A phenylalanine on the N-terminal helix of LSm6, a U6 snRNA-associated Sm-like protein from Dikarya, lay at the centre of the site covered by the starting nanobody. All the structures here, and every verdict on whether a change strengthened, weakened or preserved binding, were computed rather than measured.

Target: MSDPSKFLSGIRGERVVVKLHSGIEYKGRLQSIDSFMNIVLHDSSEHINNNLTHKYNDMFIRGNNVLYISAD

Starting nanobody: QVQLQESGGGLVQAGDSLRLSCAASGRISSKYIMGWFRQAPGKEREFVAASGSRTVYDDSVKGRFTISRNNAKNTVYLQMNSLKPEDTAVYYCVAGVKGPIYVGPDFEKGLYWGQGTQVTVSS

Computed backbone of the complex, before any changes:
């Protein structure tokens, strides 16, 4: 099966929404993504039920928690 | 809705060059990734190249293929040089990321796909 991380590397530097299986959303600037879908965001924020709950500088997201990624 | 139309495929000899084109109809934001996948007979679809804010190539084509993009025309190109028989495949144009791109088996459902153009490289 094709490696989605290589395709998605084409938008590094863009703002994205990372939705987790838990329902939490992280918004931030995509810094890196690896073949296990581990993601680093810069200038990021946590959103729960569409409410901003926290802001971060850099954030690491484990790939197995990721449901989807989309443009912000 | 986005529709993608590939062109430029054909039969060539090893060492030749081809240029593939893919025009998108519909509104495409500058945030869209456009790119190429390919599928050889009996094999899984594989990533070739993508153009977004960055350009990414699969290692098997790096140095031989060049992706470029004309955002004003919503068109992506794949210049394929030094073609090898191993490059024989149907080449699919793809576009993402207005909607969600799911991790795992639904990855392909989050992308817009063209119908494909055949590239055949004889030895």
């Amino acid at each position: 099966m094709s490696d989605p991380s290589k395709f998605l590397s084409g938008i590094r530097g863009e703002r994205v929404v990372v939705k987790l299986h838990s329902g939490i959303e992280y918004k931030g600037r995509l810094q890196s993504i690896d073949s296990f879908m581990n993601i680093v965001l810069h200038d990021s924020s946590e959103h729960i039920n569409n409410n901003l709950t926290h802001k971060y500088n850099d954030m690491f997201i484990r790939g197995n928690n990721v449901l989807y990624i989309s443009a912000d | 809705q986005v529709q993608l139309q590939e062109s430029g495929g054909g039969l060539v000899q090893a060492g030749d060059s081809l240029r593939l084109s893919c025009a998108a109809s519909g509104r495409i934001s500058s945030k869209y990734i456009m790119g190429w996948f390919r599928q050889a007979p009996g094999k899984e679809r594989e990533f070739v190249a993508a153009s977004g804010s960055r350009t990414v190539y699969d290692d098997s084509v790096k140095g031989r293929f060049t992706i470029s993009r004309n955002n004003a025309k919503n068109t992506v190109y794949l210049q394929m040089n030094s073609l090898k028989p191993e490059d024989t495949a149907v080449y699919y144009c793809v576009a993402g990321v207005k909607g969600p791109i799911y991790v795992g088996p639904d990855f392909e459902k989050g992308l817009y796909w063209g119908q494909g153009t055949q590239v055949t490289v004889s030895s």

Numbering runs sequentially along each chain and follows no antibody scheme. That phenylalanine, target F7, was surrounded by binder I33, F37, F47, A50, V94, F107 and L111. CDR2 lay along the end of the helix, while CDR3 paired its backbone with the target strand at L67 and I69. Each variant was built on and compared with the best design so far, called the reference.

With V56Q and E108N, the binder's predicted hold on the target loosened. V56 in CDR2 had rested against target S9, and E108 in CDR3 had only brushed target S2. The variant could not be placed reliably, so the cost could not be assigned to either change.

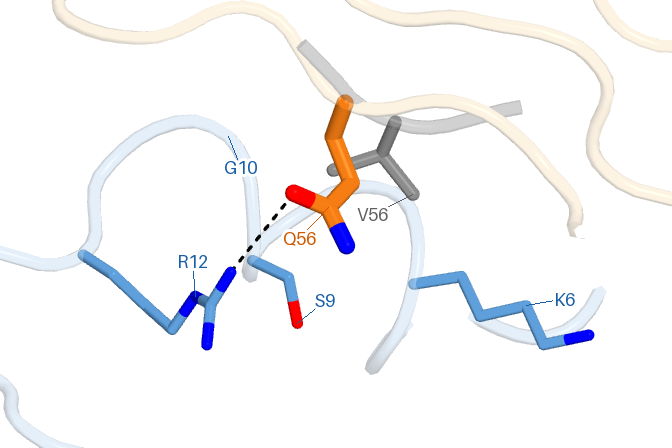
V56Q, with the old side chain in gray, the new one in orange, and target K6, S9, G10 and R12 in blue. Dashes in these pictures mark polar contacts in a single prediction; the text follows the consensus of the predictions, so the two can differ.

Next came G96D in CDR3, and the result was modelled as a looser binder than the reference. The glycine had just grazed target F7. No dependable complex emerged, but a carboxylate so near that ring would probably be both crowded and poorly solvated.

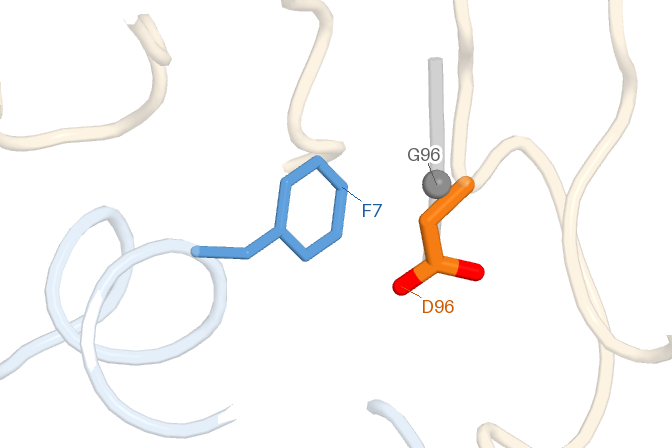
G96D beside target F7.

When S53R was made in CDR2, recognition of the target was predicted to continue about as before, and the change was not kept. The arginine preserved the main-chain hydrogen bond to target G10 and lay against G13 and E14, but gave up the serine's side-chain bonds to the backbone of target G10 and R12. Gain and loss may have cancelled.

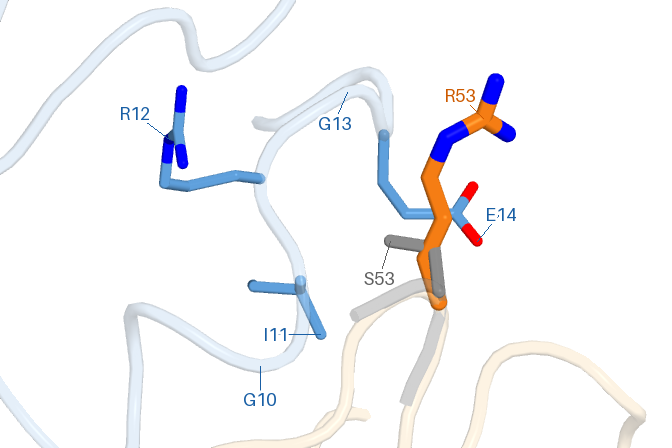
S53R with the target stretch from G10 to E14.

Relative to the reference, I33P with I101D seemed in the calculation to disfavor complex formation strongly. I33 in CDR1 had packed against target F7 and I11, and I101 in CDR3 against target L8. The variant had no trustworthy placement. Proline could have distorted the backbone, and aspartate would put a charge against a hydrophobic surface, so either was suspect.

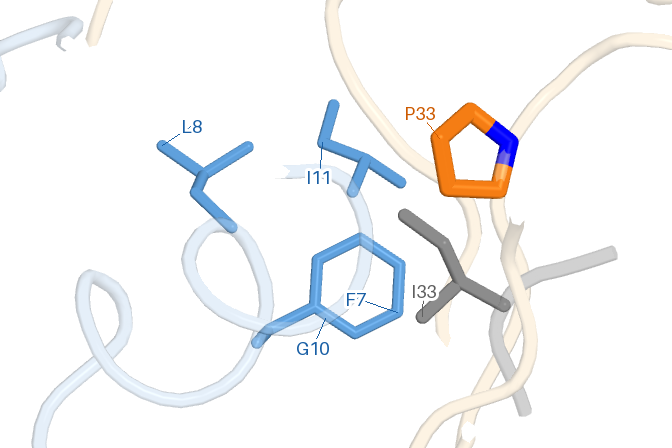
I33P near target F7, L8, G10 and I11.

Of the reference and the Y102V variant, the better predicted binder was the reference. This CDR3 tyrosine had lain across target L67 and Y68. Valine presumably lacked the reach to cover them, although the variant's structure was too uncertain to show it.

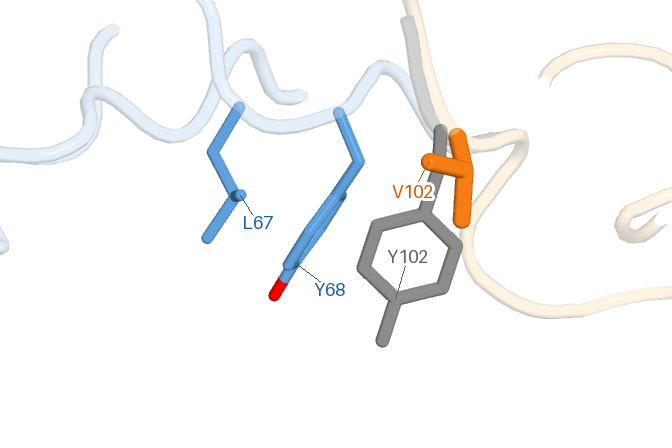
Y102V with target L67 and Y68.

With G104A and F107W in CDR3, the modelled hold tightened, and this variant became the reference. Where the glycine had made no lasting contact, A104 packed against target L67 and formed a backbone hydrogen bond with it. W107 stayed on target P4 but lacked the phenylalanine's contact with F7. The rest of the loop adjusted: I101 picked up target I11 and I69, Y102 moved from target L67 and Y68 to P4, and V103 left target M37. Alanine may have steadied the strand pairing, but the two changes shared the credit.

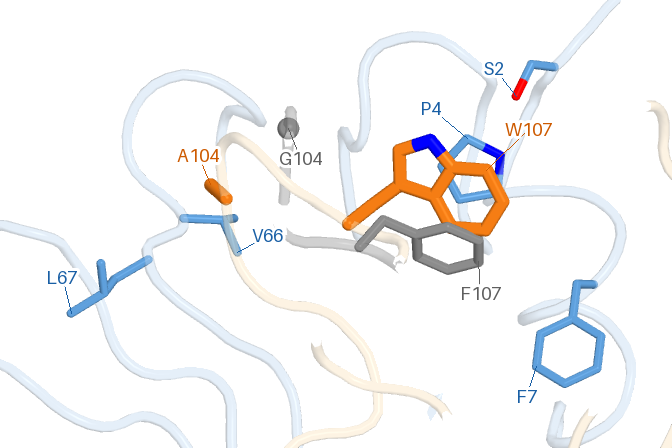
G104A and F107W with target S2, P4, F7, V66 and L67.

The pair evaluated next, G99S and W107Y in CDR3, gave a looser predicted binder than the reference. Y107 touched target S2 as well as P4, and binder K98 gained a backbone bond to target A71. G99 had skimmed target I69, S70 and A71, whereas the serine only skimmed S70. These contacts did not readily explain the decline.

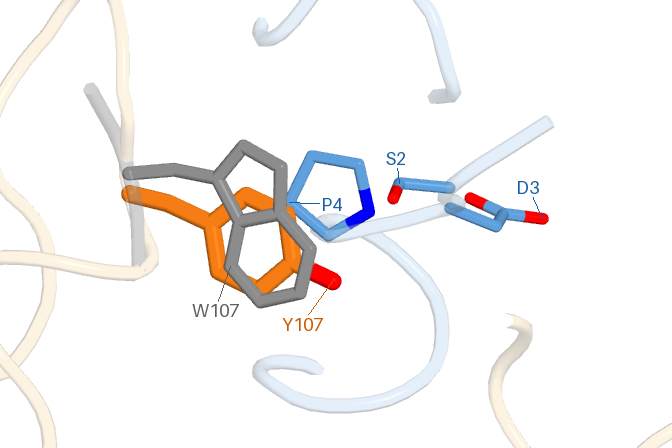
W107Y beside target S2, D3 and P4.

Once L111K was made in CDR3, computed recognition deteriorated sharply. The lysine still lay against target F7, just as the leucine had, so the likely trouble was chemical. It offered the ring a thinner, more flexible hydrocarbon surface and brought a charge into a nonpolar cluster.

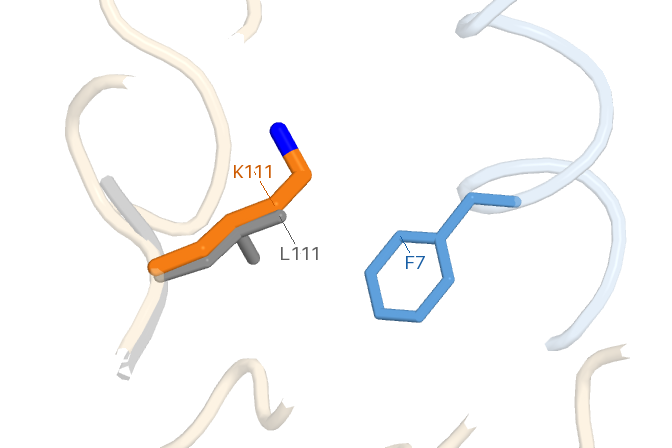
L111K against target F7.

Compared with the reference, I33T with I101Q appeared to make the modelled complex much less favorable. I33 had covered target F7, G10 and I11, while I101 had bridged target L8 and I11 on the helix and I69 on the strand. No convincing arrangement was found for the variant. Both changes put polar groups where hydrocarbon had met hydrocarbon, which plausibly accounted for the loss.

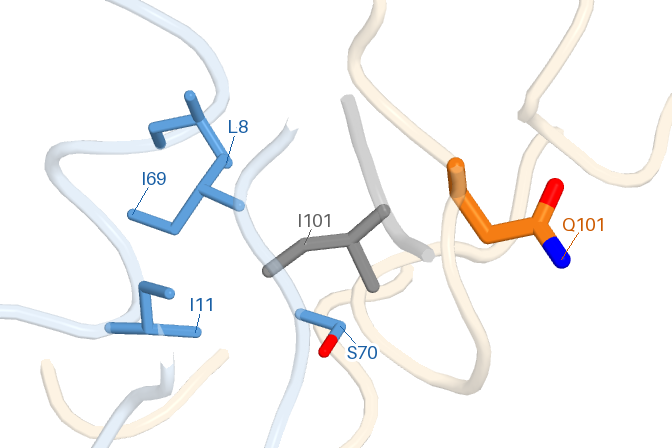
I101Q among target L8, I11, I69 and S70.

Between the reference and the I33L variant, the prediction favored the variant, which was carried forward. Leucine retained the contacts with target F7, G10 and I11 and also reached L8. Moving the branch one carbon outward apparently fitted this face of the helix better, while keeping the side chain the same size and nonpolar.

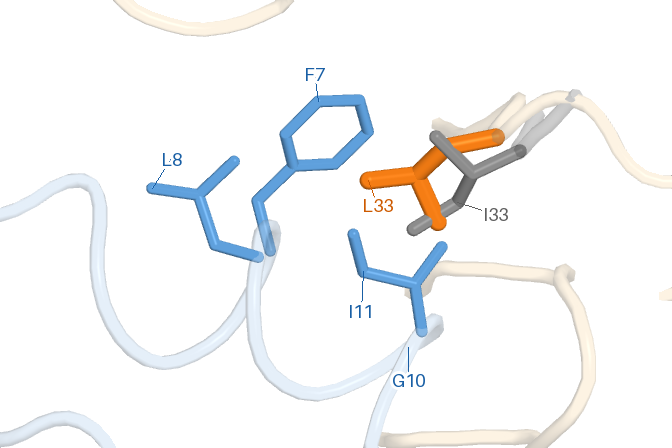
I33L with target F7, L8, G10 and I11.

With Y102T and E108D, the predicted hold loosened greatly. In the reference, Y102 now sat among target P4, L8, M37, V66 and I69 and made a backbone bond to I69; threonine merely brushed target L67 and Y68. Binder V103 moved onto target M37 and V66, but I101 lost target I11 and I69, and A104 lost its bond to target L67. Either acid at 108 scarcely met target M1, so the missing ring was the likelier cause.

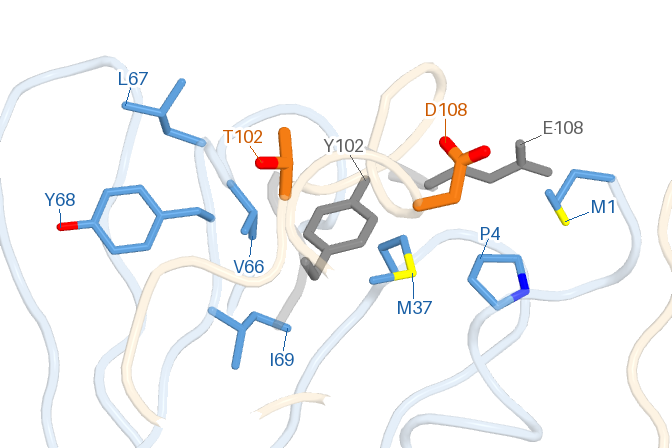
Y102T and E108D with target M1, P4, M37 and V66 to I69.

Evaluation of S53Y with P100Y returned a binder expected to be looser than the reference. Y53 spread over target I11 to E14 and kept the main-chain bond to G10, though the serine's side-chain bonds were gone. In CDR3, Y100 added target S70 to the proline's contact with Y68. Binder G99 gained a backbone bond to target A71, while V56 left target K6. The broader contact may not have repaid the loss of the proline's rigidity or of the serine's bonds.

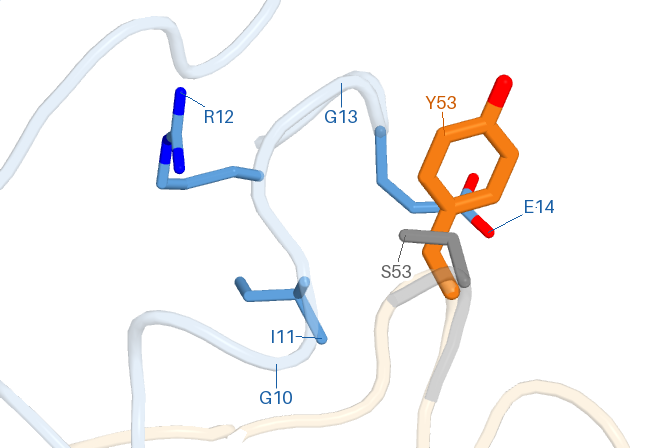
S53Y alongside target G10, I11, R12, G13 and E14.

When Y32P and G52D were introduced, predicted recognition fell steeply. Y32 in CDR1 had made no consistent contact, G52 in CDR2 had only just met target G10, and the variant could not be positioned with confidence. Proline may have disturbed the backbone next to binder L33, or the aspartate may have found no room against the helix.

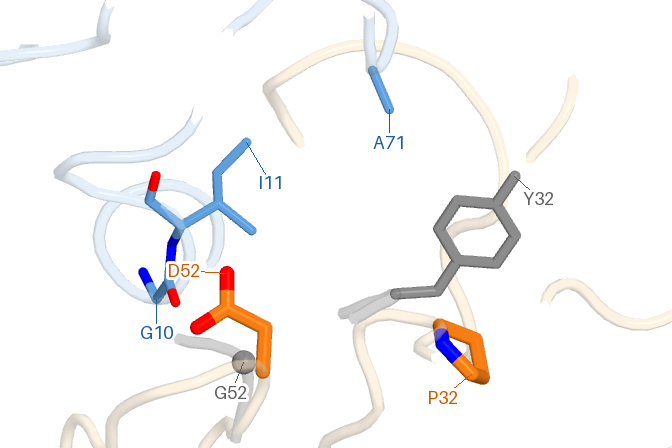
Y32P and G52D, with the variant laid onto the earlier design's pose, near target G10, I11 and A71.

Against the reference, Y102W with W107V was computed to disfavor complex formation heavily. Yet W102 reproduced the tyrosine's contacts, and V107 still touched target P4. Elsewhere, binder I101 lost target I11 and A104 no longer packed against target L67, although framework R45 gained a backbone bond to target S2. The larger ring might have displaced its neighbours, or valine might have covered P4 too thinly.

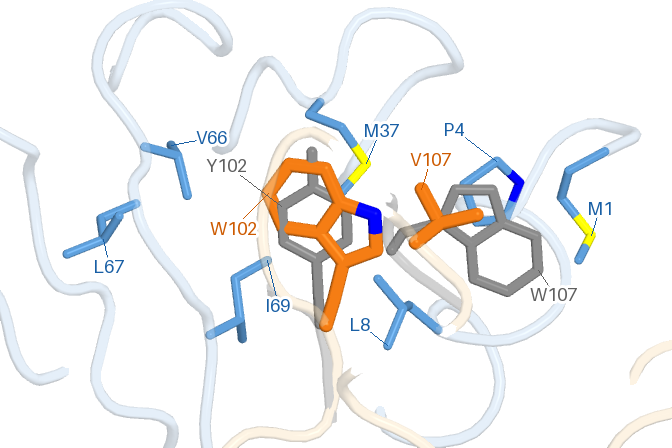
Y102W and W107V with target M1, P4, L8, M37, V66, L67 and I69.

Of the reference and the variant with S53R and V103L, the better modelled binder was the variant, and both changes were kept. R53 again traded the serine's side-chain bonds for packing against target G13 and E14. L103, like the valine, only grazed target L67 and Y68. Binder V56 ceased to pack against target K6, as did P100 against target Y68. The contacts offered no clear reason for the gain. Since S53R alone had been neutral, V103L may have mattered, but that earlier comparison used a different background.

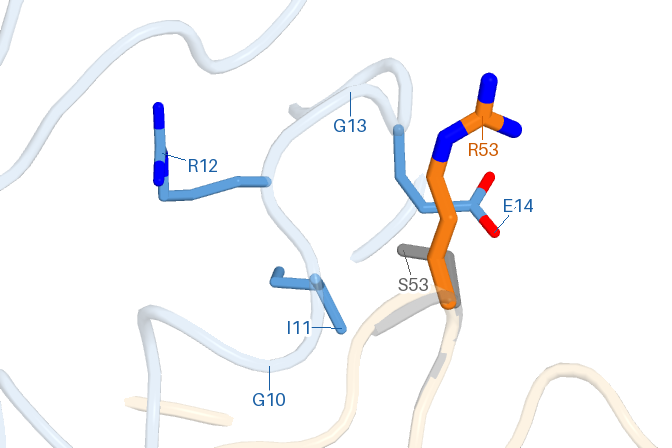
S53R next to target G10, I11, R12, G13 and E14.

With P100L and I101M in CDR3, the computed hold slackened. L100 packed against target Y68, which the proline now only skimmed. M101 kept target I11 and I69, including the backbone bond, but exchanged L8 for S70 and A71, and binder G99 bonded to the backbone of target A71. This drift from helix toward strand could have contributed to the loss.

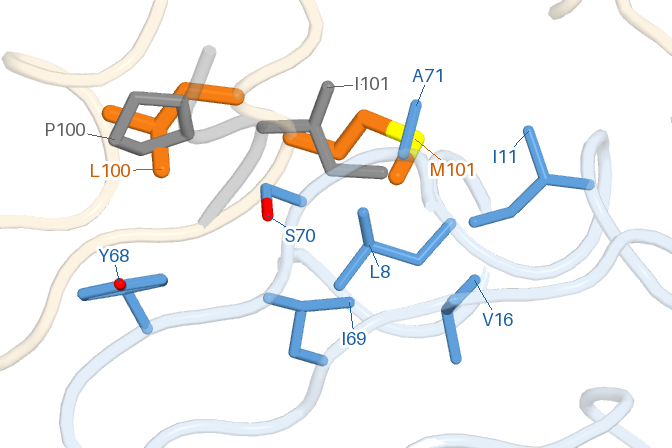
P100L and I101M with target L8, I11, V16 and Y68 to A71.

P100L was then evaluated alone, and gave a looser predicted binder than the reference. The leucine again met target Y68 and G99 again bonded to target A71, while I101 gained target S70 and R45 lost its bond to target S2. Replacing the proline was thus enough to incur a cost, perhaps because its ring held the loop in a useful shape.

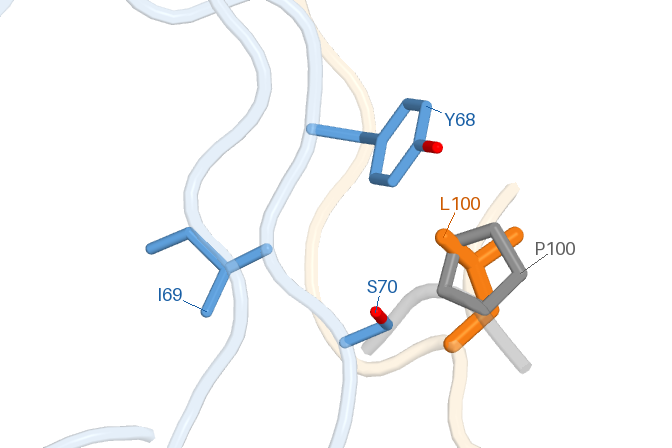
P100L beside target Y68, I69 and S70.

When G99S and I101M were made together, modelled recognition deteriorated severely. The methionine only brushed target L8, Y68 and I69, without the isoleucine's close packing or its backbone bond to I69. Binder P100 settled against target Y68, but Y102 lost target P4 and M37, and R45 lost its bond to target S2. Methionine had kept the strand bond when paired with P100L, so the serine, or this particular combination, may have unseated the loop.

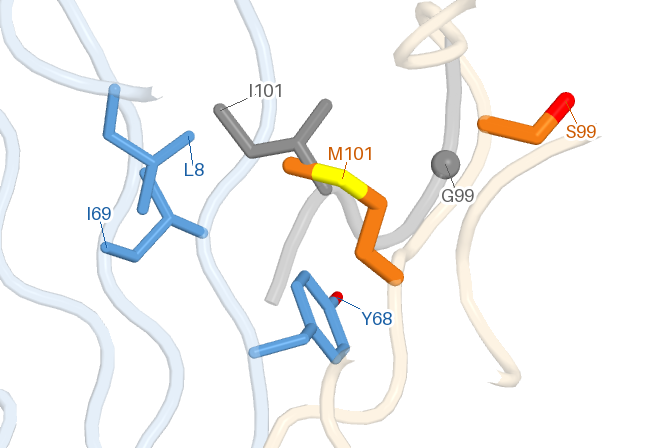
G99S and I101M, with the old binder laid onto the new pose, near target L8, Y68 and I69.

The best design overall carried I33L, S53R, V103L, G104A and F107W. It was predicted to bind far better than the starting nanobody, with moderate confidence in its modelled interface.

Final nanobody: QVQLQESGGGLVQAGDSLRLSCAASGRISSKYLMGWFRQAPGKEREFVAASGRRTVYDDSVKGRFTISRNNAKNTVYLQMNSLKPEDTAVYYCVAGVKGPIYLAPDWEKGLYWGQGTQVTVSS

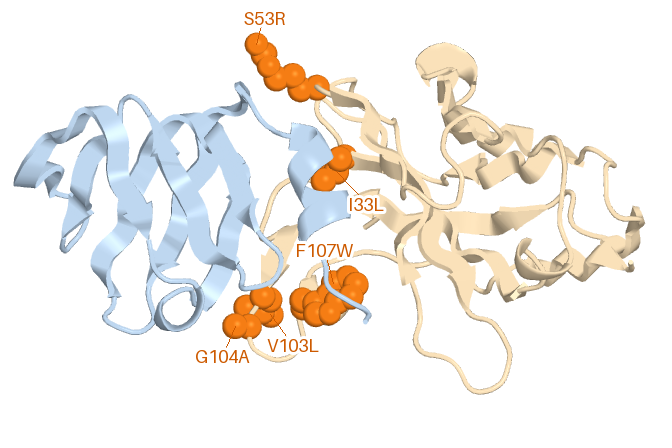
The whole final complex, with the target in pale blue, the binder in pale orange, and side chains that differ from the start as orange spheres.

The predictions favored a binder that enclosed target F7 in uncharged, hydrophobic side chains, supplied here by L33, F37, F47, A50, V94 and L111. Leucine suited position 33 better than isoleucine, and a charge near the ring, at binder 96 or 111, was disfavored. At the more polar rim, binder R53 and R54 made main-chain bonds to target G10, and D58 formed a salt bridge with target K6. Position 53 accepted serine or arginine.

They also favored a CDR3 that paired with the backbone of target L67 and I69 while filling the hydrophobic surface between strand and helix. The preferred loop had glycine and proline at 99 and 100, a branched aliphatic isoleucine at 101, tyrosine at 102, leucine at 103, a small alanine at 104, and a broad tryptophan at 107 over target P4. The things to avoid were polar residues at 33 or 101, small ones at 102, proline at 32 or 33, aspartate at 52, and replacement of G99 or P100, although many of these were seen only in paired changes. Extra contacts toward target S70 and A71 never came with better predicted binding; the models preferred close hydrophobic packing around the helix with the strand pairing intact.